# Substitutions in a nanobody against a DUF473 protein

The starting design is a 114-residue nanobody (VHH), modelled mainly against strands of a DUF473 domain-containing protein from Methanococcaceae. Every structure and outcome here is computed, not measured.

Target sequence: MKVVVLTGIAPEGISKLVNNHLYTFNLKNFTNIIAITSSLDIGDFVFLTEMPKEDTIPGTEGVIAQIKSLKIVTQKEKLPYNEETEYVIAKIQLEVVGYGACVEIMDSKELLPITATVKINSIYN

Starting nanobody: QVQLVESGGGLVQAGGSLRLSCAASGSKIEDYDIGWYRQAPGKQRELVAAIDTDSDGTYADSVKGRFTLSRDNAKNTVYLQMNSLKPEDTAVYYCNVLSQGRYWGQGTQVTVSS

Predicted starting complex, target first:
């Protein structure tokens, strides 16, 4: 199956998704935010890995999940002296579909999202 | 854009069999990974079986050993053979291209009586 890969996902978040079968991630990684805003919508499947983009290769294992909700938000962080900084967060709610591995990576040399051919090895139900 | 139509549902007694069909038009079904989904009343739609472009099938544990996927590319169709049917298999069954959940057919009703 040809899917967008969300890379560098925190192992704790993946564990919560696997254990609870539904989990909302707060993603800050620029490549993942580009993928979410340009290529993904509610109902689409994604492949999740803790591996960073540069380490996502054929044989990389991960979780196949379906997007249940999707929201882009700005979050404020307070700094000393009453200063604030703002950054973008993608809030993505995912439900486990199954598990699989990358077979082929359709990567670019730029900071673009990875698309991969993924072999589904098991279906969660 | 590929269009998929489900057929072959019906009423069957527990232990019986049905074969569902996923017929494609507008494109060759051989170019797509195909998933079969089901939705029981009041439940979310769930993937139960998937067949890749190499005709390799993957199954949910609840149907493994009872359901079998196959392709007939000459008829532009994917089949789901359902054997040893149980009342819990009662649902509307949908086929779709694997990896997208935006467009759905009407599905085909499968009812398994005890």
């Amino acid at each position: 199956m040809k899917v967008v890969v969300l890379t560098g996902i925190a192992p704790e978040g993946i564990s919560k998704l696997v254990n609870n079968h539904l989990y909302t991630f707060n993603l800050k990684n620029f490549t993942n935010i580009i993928a979410i805003t340009s290529s993904l919508d509610i109902g689409d499947f994604v492949f999740l890995t803790e591996m960073p983009k540069e380490d996502t290769i054929p044989g990389t294992e991960g979780v196949i999940a379906q997007i249940k909700s999707l929201k882009i938000v700005t979050q404020k962080e307070k700094l000393p002296y009453n200063e604030e900084t703002e950054y973008v967060i993608a809030k993505i709610q995912l439900e486990v579909v199954g598990y699989g591995a990358c077979v082929e990576i359709m990567d670019s040399k730029e900071l673009l999202p990875i698309t991969a051919t993924v072999k589904i090895n098991s279906i969660y139900n | 854009q590929v269009q998929l139509v489900e057929s072959g549902g019906g009423l069957v007694q527990a232990g019986g069999s049905l074969r569902l069909s996923c017929a494609a038009s507008g494109s060759k079904i051989e170019d797509y990974d195909i998933g079969w989904y089901r939705q029981a009343p009041g439940k979310q739609r769930e993937l139960v079986a998937a067949i890749d472009t190499d005709s390799d099938g993957t199954y949910a544990d609840s149907v493994k050993g009872r359901f079998t996927l196959s392709r007939d590319n000459a008829k532009n169709t994917v089949y789901l053979q359902m054997n040893s049917l149980k009342p819990e298999d009662t649902a509307v069954y949908y086929c779709n291209v694997l990896s997208q959940g935006r467009y759905w057919g009407q599905g085909t009703q499968v009812t398994v009586s005890s």

Numbering is sequential along each chain, not by an antibody scheme. The nanobody's CDR1 meets target Met1, CDR2 lies along target Lys119 to Ile123, and CDR3 runs beside target Gly43 to Phe45. Framework residues reach target Phe45, Ile123 and Asn125.

Each mutant is made from the best design so far, and its substitutions carry forward only if it takes that place.

## p.Tyr59Ile and p.Arg102Val

Problem: Is it correct that this mutant outperforms the starting design?

Solution: No, predicted binding is far worse. Binder Tyr59 only grazes target Ile123, while Arg102 forms a salt bridge with target Asp44 that valine cannot make. No reliable pose emerges, and either substitution could be responsible.

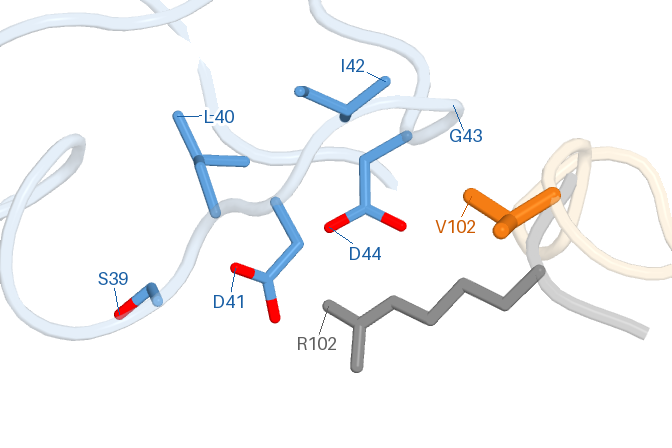
The p.Arg102Val site near target Asp41 and Asp44, with the old side chain gray, the new one orange and target residues blue. Throughout, dashed lines are the polar contacts of just the one model drawn; the description keeps to bonds found in a majority of the models.

## p.Lys28Ser

Problem: Is binding preserved with p.Lys28Ser?

Solution: Yes, predicted binding is essentially preserved. Neither lysine nor serine at this CDR1 position makes steady contact with the target. The starting design stays.

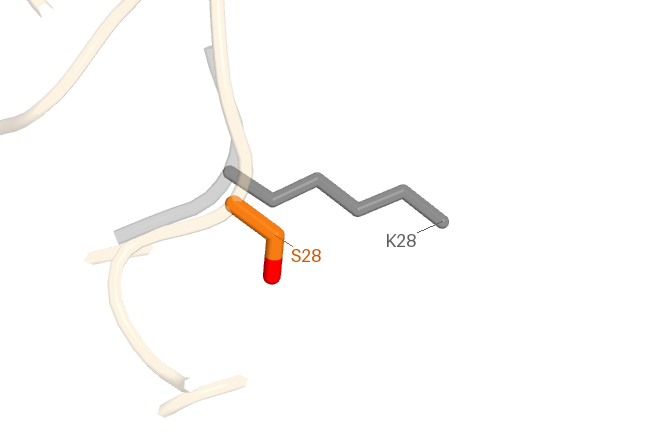
The p.Lys28Ser site, with no target residue close enough to draw.

## p.Asp56Glu and p.Leu98Asn

Problem: If we introduce both, should the binder improve?

Solution: No, expect a steep decline. Binder Asp56 pairs with target Lys119, and Leu98 rests against target Met1. The mutant has no dependable pose; the longer acid or the loss of a hydrophobic side chain might explain it.

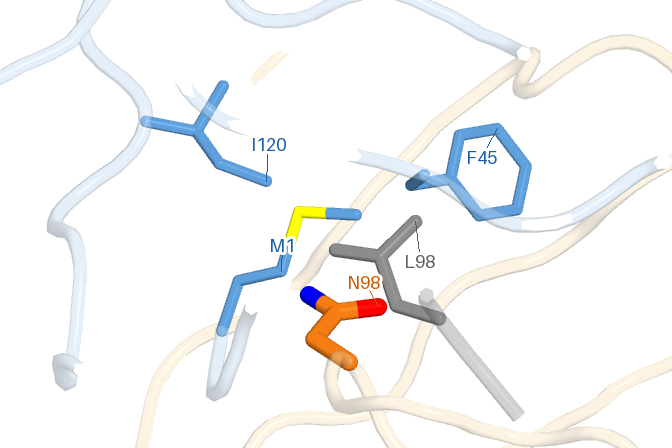
The p.Leu98Asn site near target Met1, Phe45 and Ile120.

## p.Thr58Ser and p.Gly101Asp

Problem: How does this pair change predicted affinity?

Solution: It falls sharply, and the pose becomes uncertain. Binder Thr58 hydrogen-bonds to the backbone of target Ile120, and Gly101 pairs backbones with target Gly43. Serine removes a methyl group, while aspartate may crowd the backbone pairing.

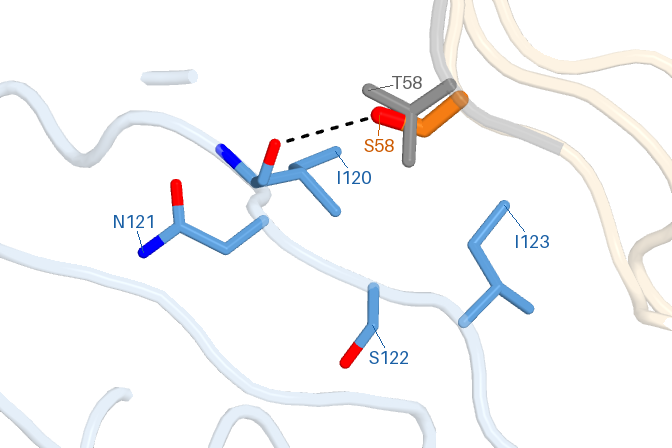
The p.Thr58Ser site beside target Ile120 to Ile123.

## p.Ser99Thr and p.Gln100Trp

Problem: Would you expect these substitutions to help engage the target?

Solution: No, they are predicted to hinder it severely. Binder Ser99 shares a backbone hydrogen bond with target Phe45, and Gln100 brushes target Gly43 and Asp44. Added bulk at either CDR3 position may explain why no convincing pose remains.

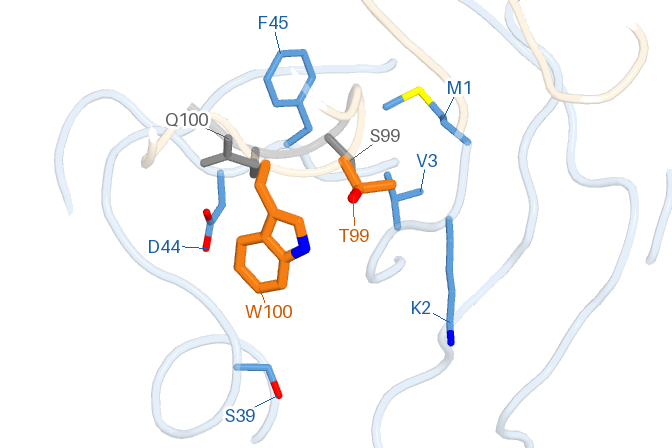
The p.Ser99Thr and p.Gln100Trp sites near target Asp44 and Phe45.

## p.Asp33Phe and p.Gly101Gln

Problem: Weaker or stronger with this pair?

Solution: Much weaker, by prediction, with no settled pose. Binder Asp33 touches target Met1 and hydrogen-bonds to its backbone, a bond phenylalanine's ring cannot make. Glutamine may also disturb the pairing of binder Gly101 with target Gly43.

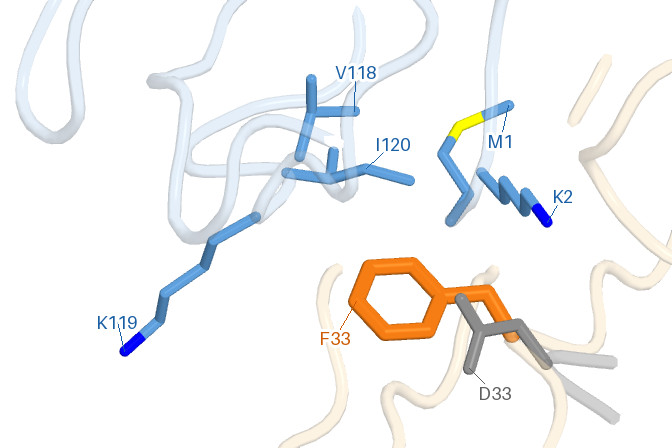
The p.Asp33Phe site near target Met1 and Lys119.

## p.Tyr59His

Problem: Is it correct that p.Tyr59His outperforms the best design so far?

Solution: No, it is predicted to underperform, and its pose is uncertain. Binder Tyr59 scarcely meets target Ile123, so the contacts do not explain this.

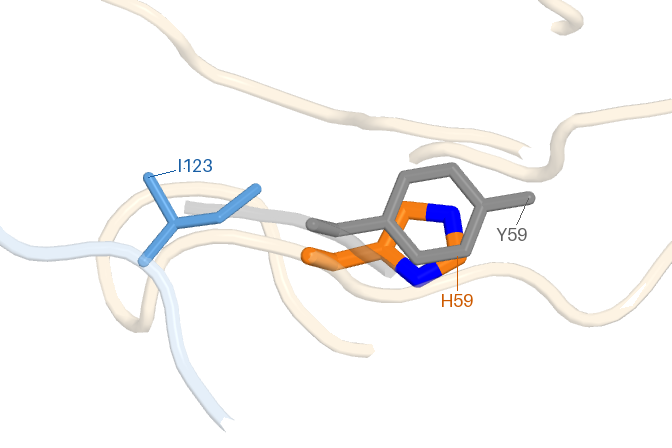
The p.Tyr59His site near target Ile123.

## p.Ser99Val

Problem: Is binding preserved with p.Ser99Val?

Solution: No, predicted binding is greatly reduced, without a trustworthy pose. Binder Ser99 bonds to target Phe45 through its backbone, which valine also has, so the branched side chain probably fits poorly.

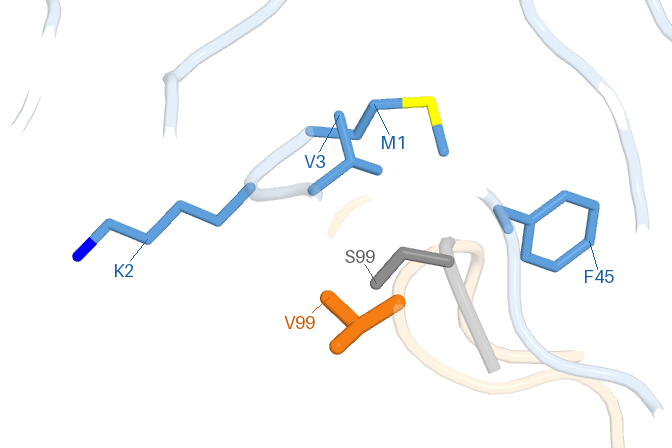
The p.Ser99Val site near target Val3 and Phe45.

## p.Asp56Tyr

Problem: If we introduce p.Asp56Tyr, should the binder improve?

Solution: No, expect a decline. Uncharged tyrosine only skims target Lys119, where aspartate forms a salt bridge. Binder Asp52 loses its bridge to that lysine too, suggesting that the two acids work together.

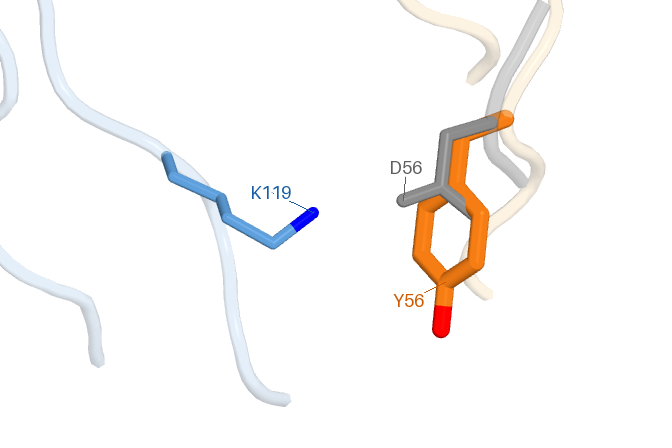
The p.Asp56Tyr site beside target Lys119.

## p.Thr58Ser

Problem: How does p.Thr58Ser alone change predicted affinity?

Solution: It drops steeply, leaving no reliable pose. Serine keeps the hydroxyl that could bond to target Ile120 but lacks threonine's methyl group. That group probably supports the packing against target Ser122 and Ile123.

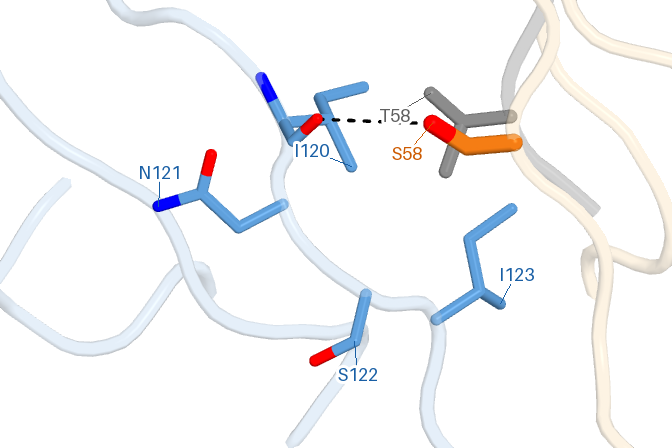
The p.Thr58Ser site beside target Ile120, Ser122 and Ile123.

## p.Asp52Arg and p.Ser99Asp

Problem: Would you expect this pair to help engagement?

Solution: No, a severe setback is predicted, with no credible pose. Arginine replaces a salt-bridge partner of target Lys119 with a like charge, while aspartate puts a charge beside hydrophobic target Phe45. Either could be harmful.

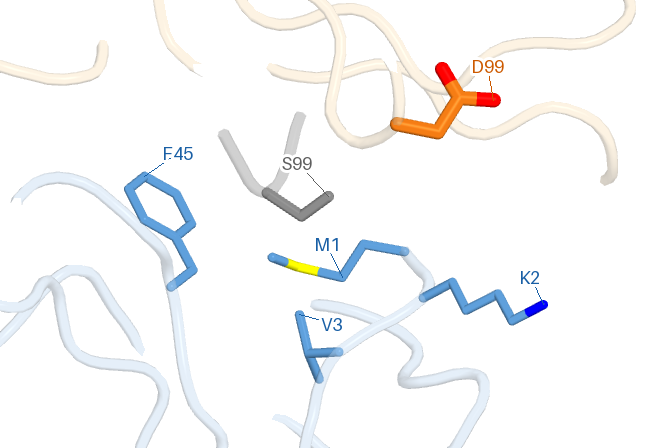
The p.Ser99Asp site near target Val3 and Phe45, with the mutant laid onto the earlier pose.

## p.Asp33Lys

Problem: Weaker or stronger with p.Asp33Lys?

Solution: Far weaker in the prediction, and the pose is unresolved. Long, positive lysine probably cannot reproduce the hydrogen bond between aspartate and the backbone of target Met1.

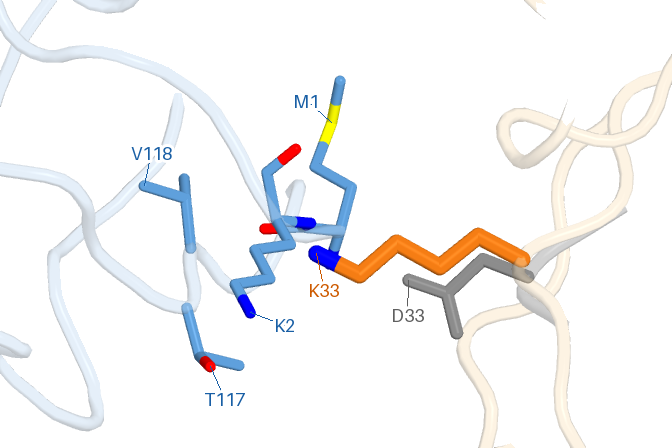
The p.Asp33Lys site near target Met1 and Lys2, with the mutant overlaid on the earlier pose.

## p.Thr58Gln

Problem: Is it correct that p.Thr58Gln beats the best design so far?

Solution: No, predicted binding is worse, with no firm pose. Glutamine can hydrogen-bond but is longer and lacks threonine's compact branch. Taken with serine, this suggests that shape matters beside target Ile120 to Ile123.

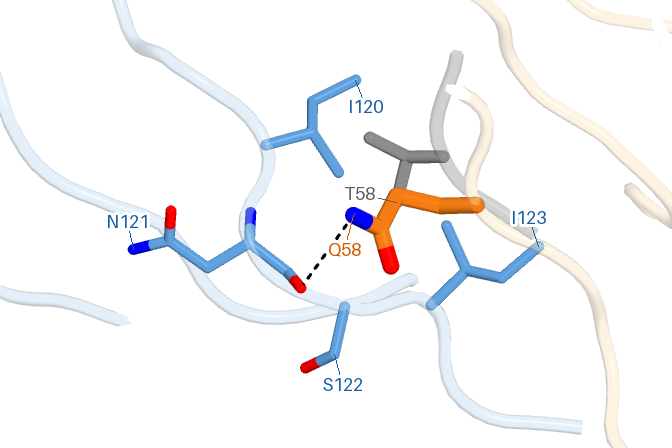
The p.Thr58Gln site beside target Ile120 to Ile123.

## p.Asp33Phe and p.Asp52Tyr

Problem: Is binding preserved with both substitutions?

Solution: No, predicted binding is far poorer, and the placement is doubtful. Aromatic rings replace the acids that bond to target Met1 and Lys119. Their separate effects cannot be told apart.

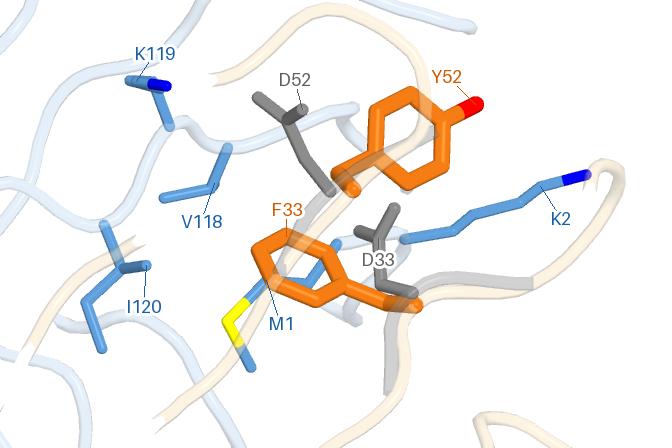
The p.Asp33Phe and p.Asp52Tyr sites near target Met1 and Lys119, with the mutant laid onto the earlier pose.

## p.Arg102Phe

Problem: If we introduce p.Arg102Phe, should the binder improve?

Solution: No, expect a large decline, with no dependable pose. Phenylalanine cannot form arginine's salt bridge with target Asp44, and this acidic patch probably prefers a positive partner.

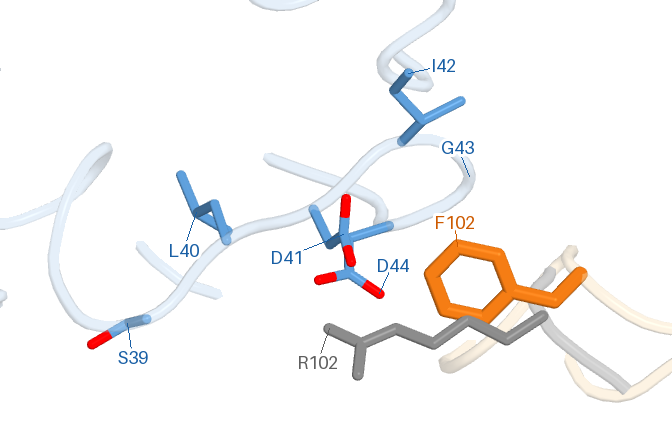
The p.Arg102Phe site near target Asp41 and Asp44.

## p.Ser99Gly and p.Gln100Lys

Problem: How does this pair change predicted affinity?

Solution: It rises, and the mutant becomes the best design so far. Binder Gly99 keeps the backbone bond to target Phe45, and Lys100, like glutamine, only grazes target Gly43 and Asp44. Binder Arg102 gains a salt bridge with target Asp41, while Leu47 and Ala60 lose contacts with target Asn125.

Less bulk and more positive charge may help CDR3 settle against the acidic patch, but neither substitution can be credited alone.

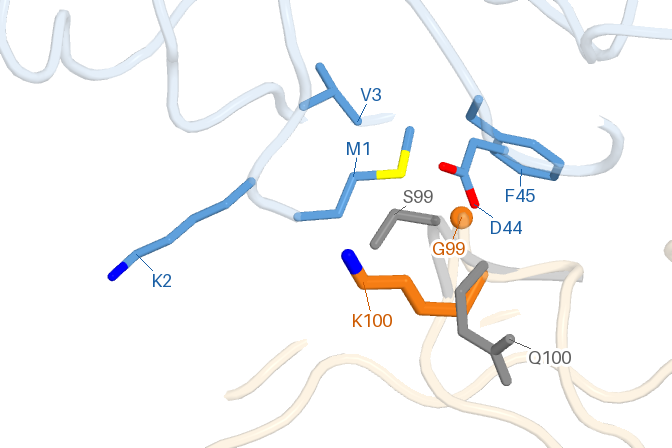
The p.Ser99Gly and p.Gln100Lys sites near target Asp44 and Phe45.

## p.Gly99Ser and p.Lys100Arg

Problem: Would you expect these substitutions to help engagement?

Solution: No, they are predicted to hinder it, so Gly99 and Lys100 stay. Binder Ser99 keeps the backbone bond and presses against target Phe45, while Arg100 remains marginal. Binder Ala60 regains target Asn125 and the Gly101 backbone bonds to target Asp44, but Arg102 stops packing against target Asp41. These mixed changes offer no clear explanation.

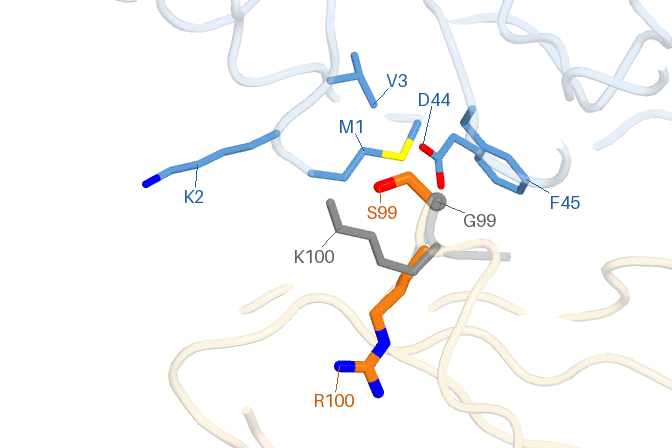
The p.Gly99Ser and p.Lys100Arg sites near target Asp44 and Phe45.

## p.Lys28Ser

Problem: Weaker or stronger with p.Lys28Ser, now alongside Gly99 and Lys100?

Solution: Stronger, by prediction, making this the best design so far. Position 28 still has no steady target contact. Binder Lys100 now nestles against target Asp44 and the Gly101 backbone bonds to it, while Arg102 lets go of target Asp41. The same substitution is neutral in the starting design, so any benefit seems indirect and dependent on context.

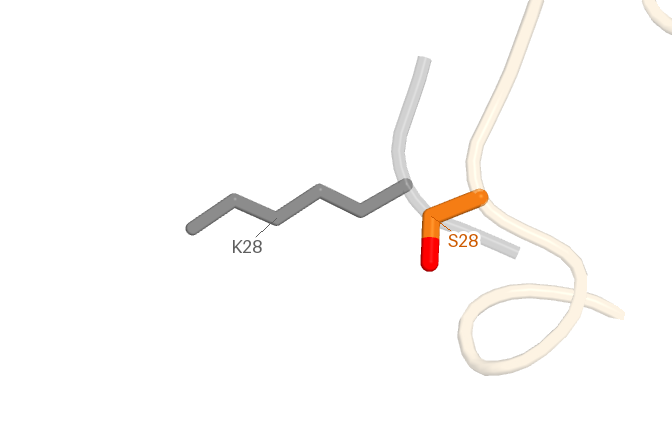
The p.Lys28Ser site, with no target residue near enough to show.

## p.Gly99Met

Problem: Is it correct that p.Gly99Met outperforms the best design so far?

Solution: No, predicted binding is far worse, with no convincing pose, so glycine stays. As with valine, a larger side chain probably obstructs the backbone pairing with target Phe45.

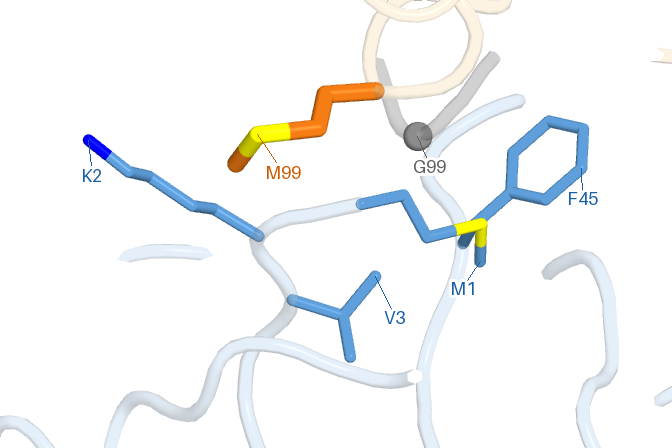
The p.Gly99Met site near target Met1, Val3 and Phe45.

## The final design and what the target wants

The overall best design carries p.Lys28Ser, p.Ser99Gly and p.Gln100Lys. Its predicted binding is far better than the start's, and its interface is confidently modelled.

Final nanobody: QVQLVESGGGLVQAGGSLRLSCAASGSSIEDYDIGWYRQAPGKQRELVAAIDTDSDGTYADSVKGRFTLSRDNAKNTVYLQMNSLKPEDTAVYYCNVLGKGRYWGQGTQVTVSS

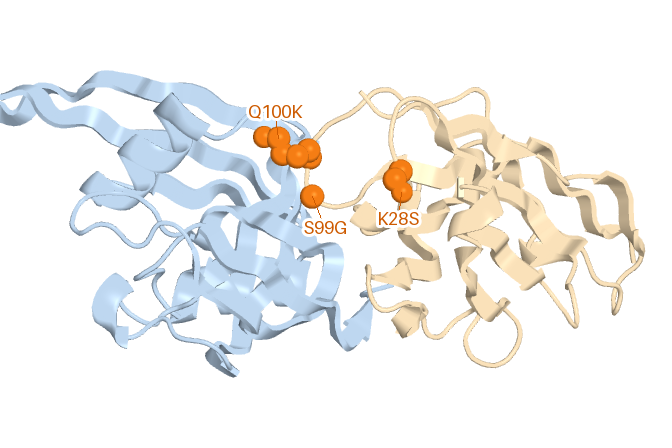
The whole final complex, with the target pale blue, the binder pale orange and side chains that differ from the start as orange spheres.

The predictions favor a CDR3 that pairs backbones with target Gly43 to Phe45, with a very small residue at binder position 99 and glycine at 101, though the latter is only replaced in double mutants. They also favor positive charge near target Asp44. Binder Lys100 supplies that salt bridge in the final model, where Arg102 no longer makes steady contact, although replacing the arginine is costly in the starting design.

Elsewhere they favor binder Asp33 at target Met1, Asp52 and Asp56 at target Lys119, and Thr58 against target Ile120 to Ile123. Binder Leu98 and Leu47 provide hydrophobic contact with target Phe45 and Ile123 respectively, and Glu46 hydrogen-bonds to target Asn125.

The predictions argue against bulk at binder position 99, aromatic rings in place of charged partners, a positive charge at 33, and even conservative changes to Thr58 or Tyr59.